The starting design is a 65-residue minibinder modelled against an SCP domain-containing protein from Alphaproteobacteria. Its second strand lies along a target strand, joined by backbone hydrogen bonds. All structures and binding effects here are computed, not measured.

Target: MRAVSLLMVAALWGGLAQVGPVVAQGHDDNGNVAYVFDLINAEREDRGCDPLNFDPRLARAAQRHADAMARQNFFAHKGPDGTSAGQRAISSGYRWIMVAENIAAGHMRPDDVVEGWMNSPGHRANILSCTLTDTGIALSYQPDDRPLPGQRQAYRWYWVQVFARPAR

Starting design: MKLITITGYKKKKKGDVIVEFSSEIIFDFDDFDEEEIKKIIKDNFEFVDDDDDDEEFLKIDVEDE

The two are predicted to dock like this:
């Protein structure tokens, strides 16, 4: 694998040399989110559902939660502020009649994440629900992550996919 | 208003590597008819794989207004 030039490397690698939240988000978006999005829509096509539309409001909600799990060292749908996935979607400007969330943590390739979700009844149901129409996907990579309470290993990678059907 | 939440959980050990998954779907019971609700619940109970998992469960919560 060849390195790209300085300017194109910064654009391609999404702030590899940068510090703070942008570096964390840019590091985790080296095409991995787009790849998972494509894999999810391939699964839906095989089922006969319309593809999900990628929604930037749901993506912001997903990214905030992925970052929260990584930085505040927890794995749960409920945020540290007590919010549900549905409340986070509303806070990002998305009104819904149905909202769903798949989360994953640990050292996995993007295709392993999708495989793990598809091999779990609740996660598979969210992916294959033709009733859900929009999605946002996020990855947070925390290389200096600590193990969660009661665990020996740090996860370091936190995935969030939010799905929704909008209110009229 | 009655919010229904269905949560699925799976924790998987592959050699020394542990990975964790959780799913959630939230909807207002009053926005869907009984057949739609039955379908949502049924789809969450479908079985998927034969991998040797350490921990897996599904739960349903109902919250009144």
């Amino acid at each position: 694998m060849r390195a790209v030039s300085l300017l194109m490397v910064a654009a391609l690698w999404g702030g590899l040399a940068q510090v703070g939240p942008v570096v964390a988000q840019g590091h985790d978006d080296n095409g991995n989110v787009a790849y998972v999005f494509d894999l999810i829509n391939a699964e839906r096509e095989d089922r006969g559902c319309d593809p999900l539309n990628f929604d930037p409001r749901l993506a912001r909600a997903a990214q905030r939660h992925a970052d929260a799990m990584a930085r505040q060292n927890f794995f749960a749908h409920k945020g540290p502020d007590g919010t549900s996935a549905g409340q986070r979607a509303i806070s990002s400007g998305y009104r819904w009649i149905m909202v769903a969330e798949n989360i994953a943590a640990g050292h996995m390739r993007p295709d392993d994440v999708v495989e793990g979700w598809m091999n779990s009844p609740g996660h598979r149901a969210n992916i294959l629900s033709c009733t859900l129409t929009d999605t946002g996907i996020a990855l947070s990579y925390q290389p200096d992550d600590r193990p969660l309470p009661g665990q020996r290993q740090a996860y370091r990678w936190y995935w969030v996919q939010v799905f929704a059907r909008p209110a009229r | 208003m009655k919010l229904i939440t269905i949560t699925g959980y799976k924790k998987k050990k592959k050699g020394d590597v542990i990975v964790e998954f959780s799913s959630e779907i939230i909807f207002d019971f009053d926005d869907f008819d009984e057949e739609e609700i039955k379908k949502i619940i049924k789809d969450n109970f479908e079985f998927v794989d034969d991998d040797d998992d350490d921990e897996e469960f599904l739960k349903i919560d109902v919250e009144d207004e």

Binder residues Glu20, Ser22, Glu24 and Ile26 pair with target Ala105, Ile103, Glu101 and Val99, respectively. Each variant is compared with the parent, the best design so far.

## Variant 1

The binder receives histidine in place of Phe21, arginine in place of Phe27 and alanine in place of Val48. Phe21 sits among target Ala104, Met108, Gly116, Trp117 and His123; Phe27 rests on target Met98, and Val48 on target Asn119, Pro121 and Arg124.

The predicted effect is strongly negative, and the parent stays. No reliable pose emerges. Lost hydrophobic packing is a plausible cause, but the replacements cannot be separated.

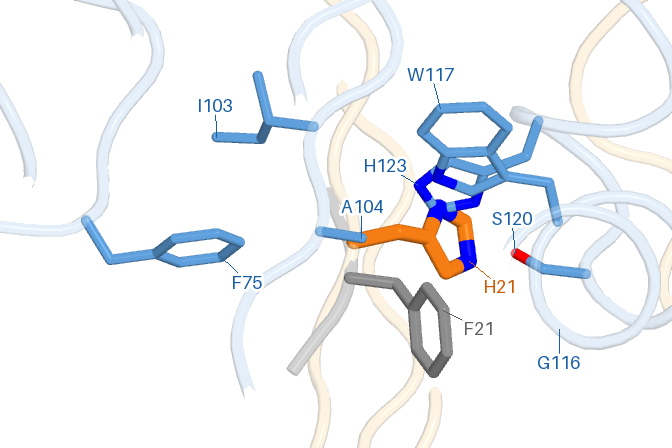
Histidine (new, orange) in place of Phe21 (old, gray), overlaid on the parent's pose, with target residues including Ala104, Trp117 and His123 in blue. The close-ups each come from a single predicted structure, whose polar contacts are dashed; some don't hold up in repeat predictions, and the text doesn't count them.

## Variant 2

This variant has glutamine in place of Glu24, which packs against target His77 and lies near the negatively charged target Glu101.

It ranks better and becomes the parent. Gln24 keeps the packing and the backbone hydrogen bonds to target Glu101 and Asn126, so the gain probably comes from removing charge repulsion while preserving shape.

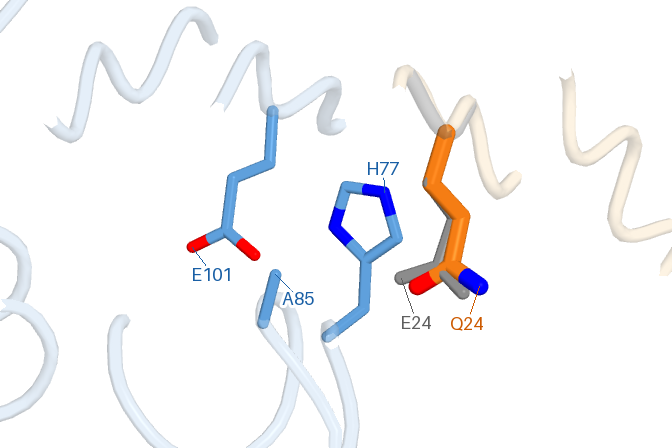
Glutamine in place of Glu24, with target His77 and Glu101.

## Variant 3

Here the replacement is glycine in place of Asp16, a loop residue whose backbone hydrogen-bonds to target Gln153.

The modelled interface deteriorates, so Asp16 stays. Gly16 only grazes Gln153; glycine's flexibility may loosen the loop that positioned the bond.

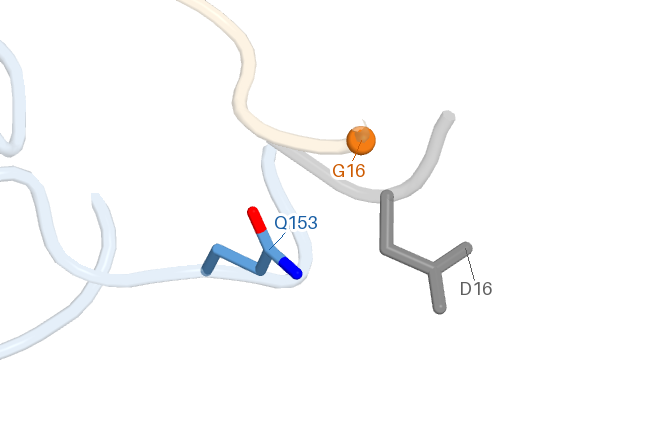
Glycine in place of Asp16, with target Gln153.

## Variant 4

The binder gets glutamine in place of Gly8, glutamate in place of Phe21 and lysine in place of Asp28. Phe21 occupies its largely nonpolar site, while Gly8 and Asp28 just brush target His123 and Ile97, respectively.

This is a poorer predicted binder and is set aside. Gln8 hydrogen-bonds to the backbone of target Gly122, and Lys28 pairs with target Ile97. Glu21 bonds to target His107 but loses Met108 and His123. The cost of burying a charge there may outweigh the new bonds.

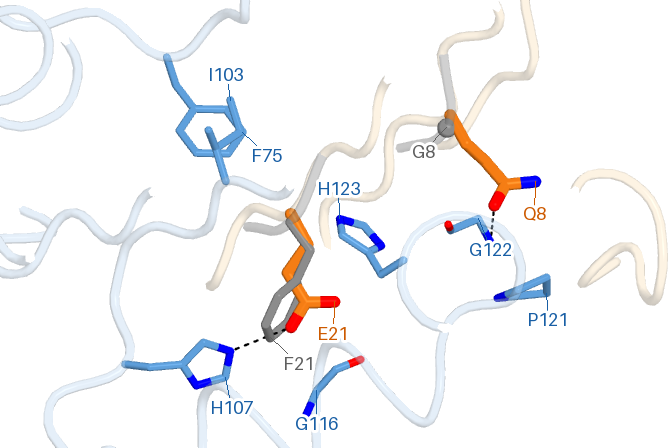
Glutamate in place of Phe21 and glutamine in place of Gly8, with target His107, Gly122 and His123.

## Variant 5

Next comes leucine in place of Asp31, a loop residue lying against target Ile97.

The variant ranks worse and is dropped. Leu31 packs on the same isoleucine, so the contacts do not explain the loss.

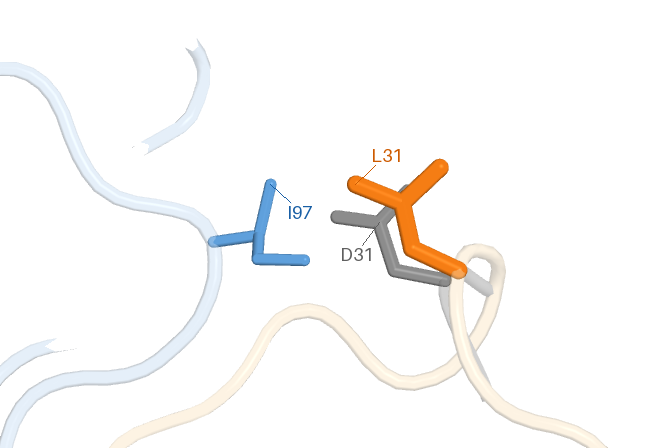
Leucine in place of Asp31, with target Ile97.

## Variant 6

The replacements are threonine in place of Ser23, valine in place of Ile26 and tyrosine in place of Phe47. Ser23 fits against target Gly122 and His123, Ile26 packs on target Trp96 and Val99, and Phe47 makes no lasting contact.

The modelled interface deteriorates sharply, and none is kept. Thr23 adds hydrogen bonds to target Glu101, Asn102 and Asn126, and Tyr47 reaches target Pro121. However, Val26 loses its packing on Val99, and binder Gln24 its bond to Asn126. Crowding at position 23 or thinner packing at 26 could be responsible.

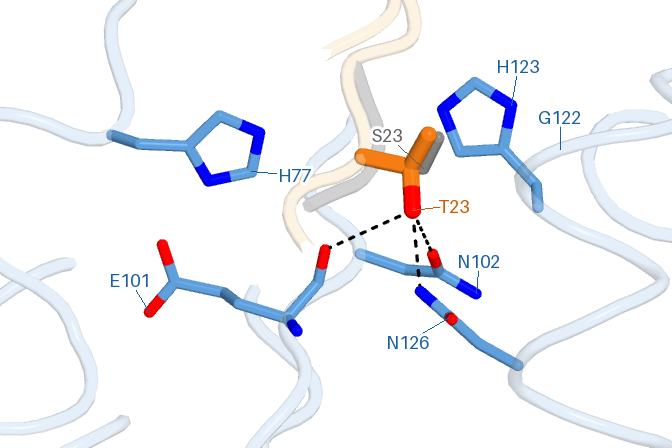
Threonine in place of Ser23, with target Glu101, Asn102, His123 and Asn126.

## Variant 7

This variant combines glutamine in place of Gly8, glutamate in place of Phe21 and glutamate in place of Asp31. In the parent, Gly8 skims target His123, Phe21 nestles by target Met108 and Trp117, and Asp31 touches target Ile97.

The predicted effect is negative, leaving the parent unchanged. Gln8 and Glu21 repeat their earlier contacts, and Glu31 stays on Ile97. As in variant 4, binder Lys10 loses its bond to target Asn119 and binder Val19 leaves Met108, suggesting that the shared replacements disturb their neighbours.

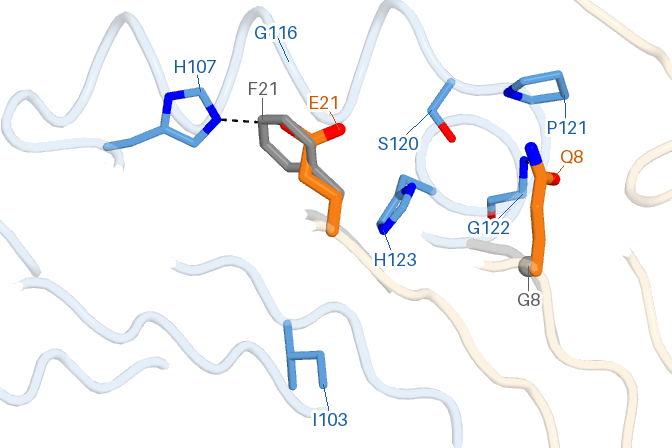
Glutamate in place of Phe21 and glutamine in place of Gly8, with target His107, Gly116 and Gly122.

## Variant 8

The pairing strand takes phenylalanine in place of Glu20, isoleucine in place of Ser22 and asparagine in place of Ile25. Glu20 hydrogen-bonds to target Tyr155 and Ser22 to target His77, both also packing on target Phe75. Ile25 covers target Met98 and Ala100.

The result ranks far worse and is discarded. The model finds no convincing pose. Two hydrogen-bonding side chains become greasy and a greasy one becomes polar, and any of these could mismatch the surface.

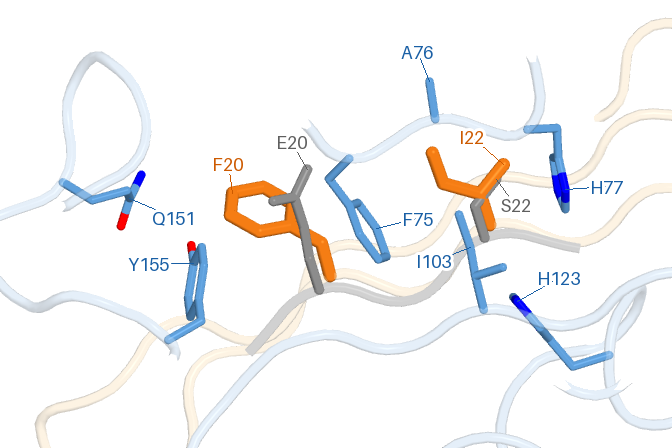
Isoleucine in place of Ser22 and phenylalanine in place of Glu20, with target Phe75, His77 and Tyr155.

## Variant 9

Here the binder carries glutamate in place of Phe21, valine in place of Phe27 and histidine in place of Asn44. The phenylalanines pack by target Trp117 and Met98, respectively, while the helical Asn44 hardly reaches target Pro121, Gly122 and Ala125.

It is a poorer predicted binder, so the parent stands. Val27 retains Met98, and His44 bonds to target Asn126. The Lys10 and Val19 contacts vanish again, this time without Gln8, making Glu21 the likeliest cause.

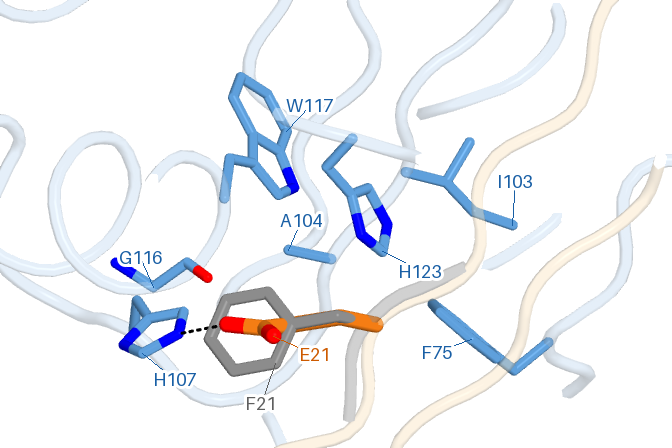
Glutamate in place of Phe21, with target Ala104, His107 and Trp117.

## Variant 10

The sole replacement is threonine in place of Asn44, at the fringe of target Pro121, Gly122 and Ala125.

The predicted effect is negative, and Asn44 remains. Thr44 is equally distant, so contacts offer no explanation; its branched side chain may suit the binder's helix less well.

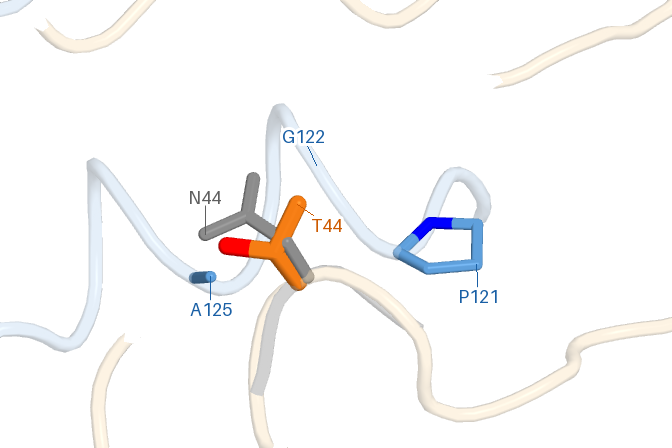
Threonine in place of Asn44, with target Pro121, Gly122 and Ala125.

## Variant 11

This variant has lysine in place of Asp28, glutamate in place of Asp31 and histidine in place of Asn44. Asp28 grazes target Ile97, Asp31 packs on it, and Asn44 brushes the target helix around Gly122.

The modelled interface improves, and all three enter the parent. Lys28 packs on target Trp96 and Ile97, extending the backbone pairing to Ile97, which Glu31 still touches. His44 packs on target Gly122 and Ala125 and hydrogen-bonds to Asn126. No replacement earns the credit alone. Each appeared earlier alongside Glu21, which may have masked a benefit.

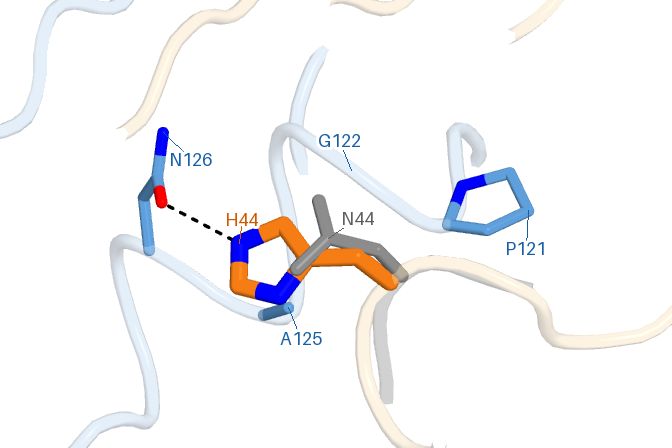
Histidine in place of Asn44, with target Gly122, Ala125 and Asn126.

## Variant 12

Next is glutamine in place of Val48, a loop residue without persistent target contact in this parent.

The ranking is essentially unchanged, and valine stays. Gln48 packs against and hydrogen-bonds to target Arg124, but such a bond may merely replace one with water.

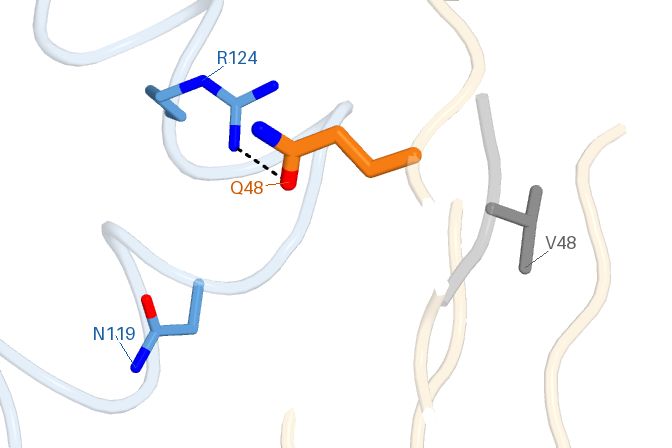
Glutamine in place of Val48, with the parent overlaid on the new pose beside target Asn119 and Arg124.

## Variant 13

The binder takes phenylalanine in place of Ile26, which packs on target Trp96 and Val99.

This is a much poorer predicted binder and is not kept. Phe26 preserves those contacts and adds target Ser84, so lost contacts are not the explanation. The ring may fit awkwardly where branched isoleucine suits both the space and the strand.

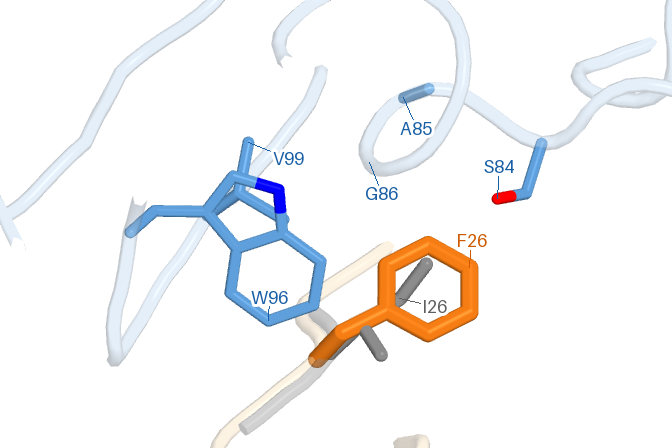
Phenylalanine in place of Ile26, with target Ser84, Trp96 and Val99.

## Variant 14

The replacements are valine in place of Ile18, valine in place of Ile25 and proline in place of Phe47. Ile18 rests on target Tyr155, Ile25 on target Met98 and Ala100, and Phe47 grazes target Pro121.

The predicted effect is positive, making this the parent. Val25 keeps both partners, Val18 touches the target only lightly, and Pro47 has no stable contact. Binder Val48 now packs on target Asn119 and Ser120. Proline may reshape that loop, though its effect is not isolated.

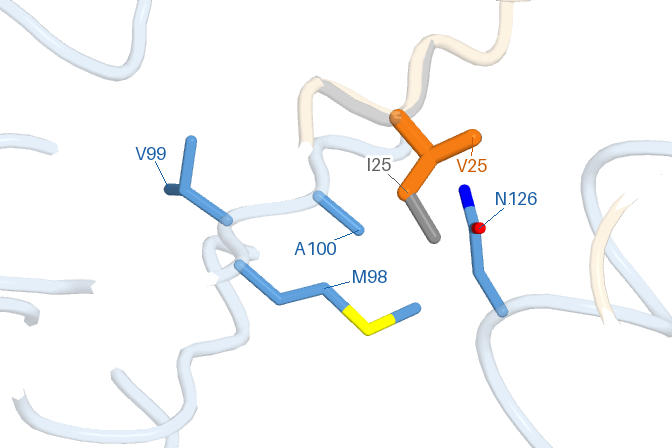
Valine in place of Ile25, with target Met98 and Ala100.

## Variant 15

This variant has serine in place of Asp50, a loop residue just within reach of target Asn119.

The predicted effect is neutral, so Asp50 stays. Ser50 makes no lasting contact, and although binder Lys10 gains a bond to the backbone of target Gly116, position 50 seems peripheral.

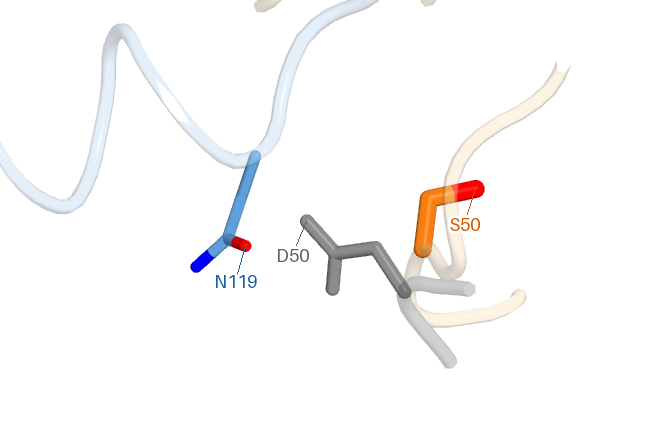
Serine in place of Asp50, with target Asn119.

## Variant 16

Here the third strand takes isoleucine in place of Leu58, which has no regular contact with the target.

It ranks about level with the parent, which is retained. Ile58 packs on target Pro121, apparently too marginal a contact to matter.

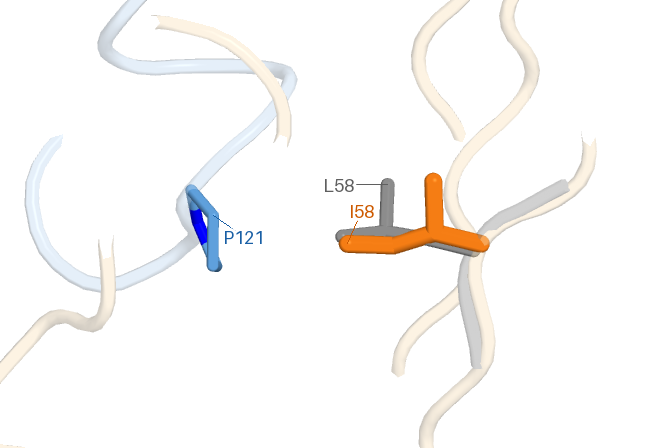
Isoleucine in place of Leu58, with target Pro121.

## What the target asks of a binder

Variant 14 is the best overall, a far better predicted binder than the start, with a confidently modelled interface. It carries Val18, Gln24, Val25, Lys28, Glu31, His44 and Pro47.

Final design: MKLITITGYKKKKKGDVVVEFSSQVIFKFDEFDEEEIKKIIKDHFEPVDDDDDDEEFLKIDVEDE

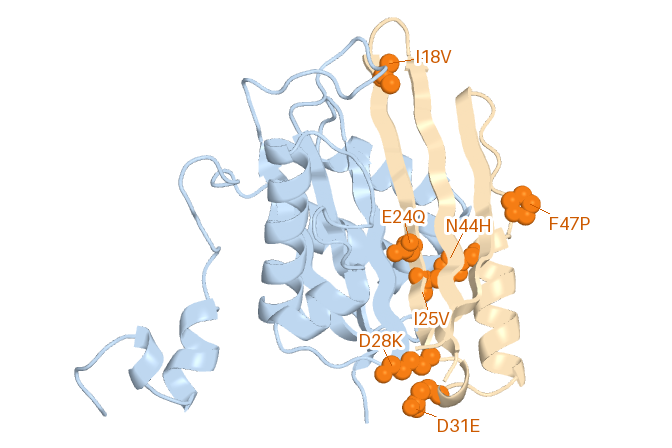
The final complex, with the target pale blue, the binder pale orange and side chains that differ from the start as orange spheres.

The predictions favor a binder strand, positions 20 to 28, paired with target residues 97 to 105. Single replacements support neutral glutamine at 24, beside target Glu101, and isoleucine over phenylalanine at 26, against target Trp96 and Val99.

Combined replacements suggest keeping Phe21 by target Met108 and Trp117, Glu20 for its bond to target Tyr155, small serines at 22 and 23, and nonpolar side chains at 25 and 27 on target Met98. Lys28, Glu31 and His44 are favored as a group.

The predictions argue against acidic side chains at binder positions 21 and 24, glycine at 16, leucine at 31 and threonine at 44. Extra contacts at the interface's rim bring little predicted gain by themselves.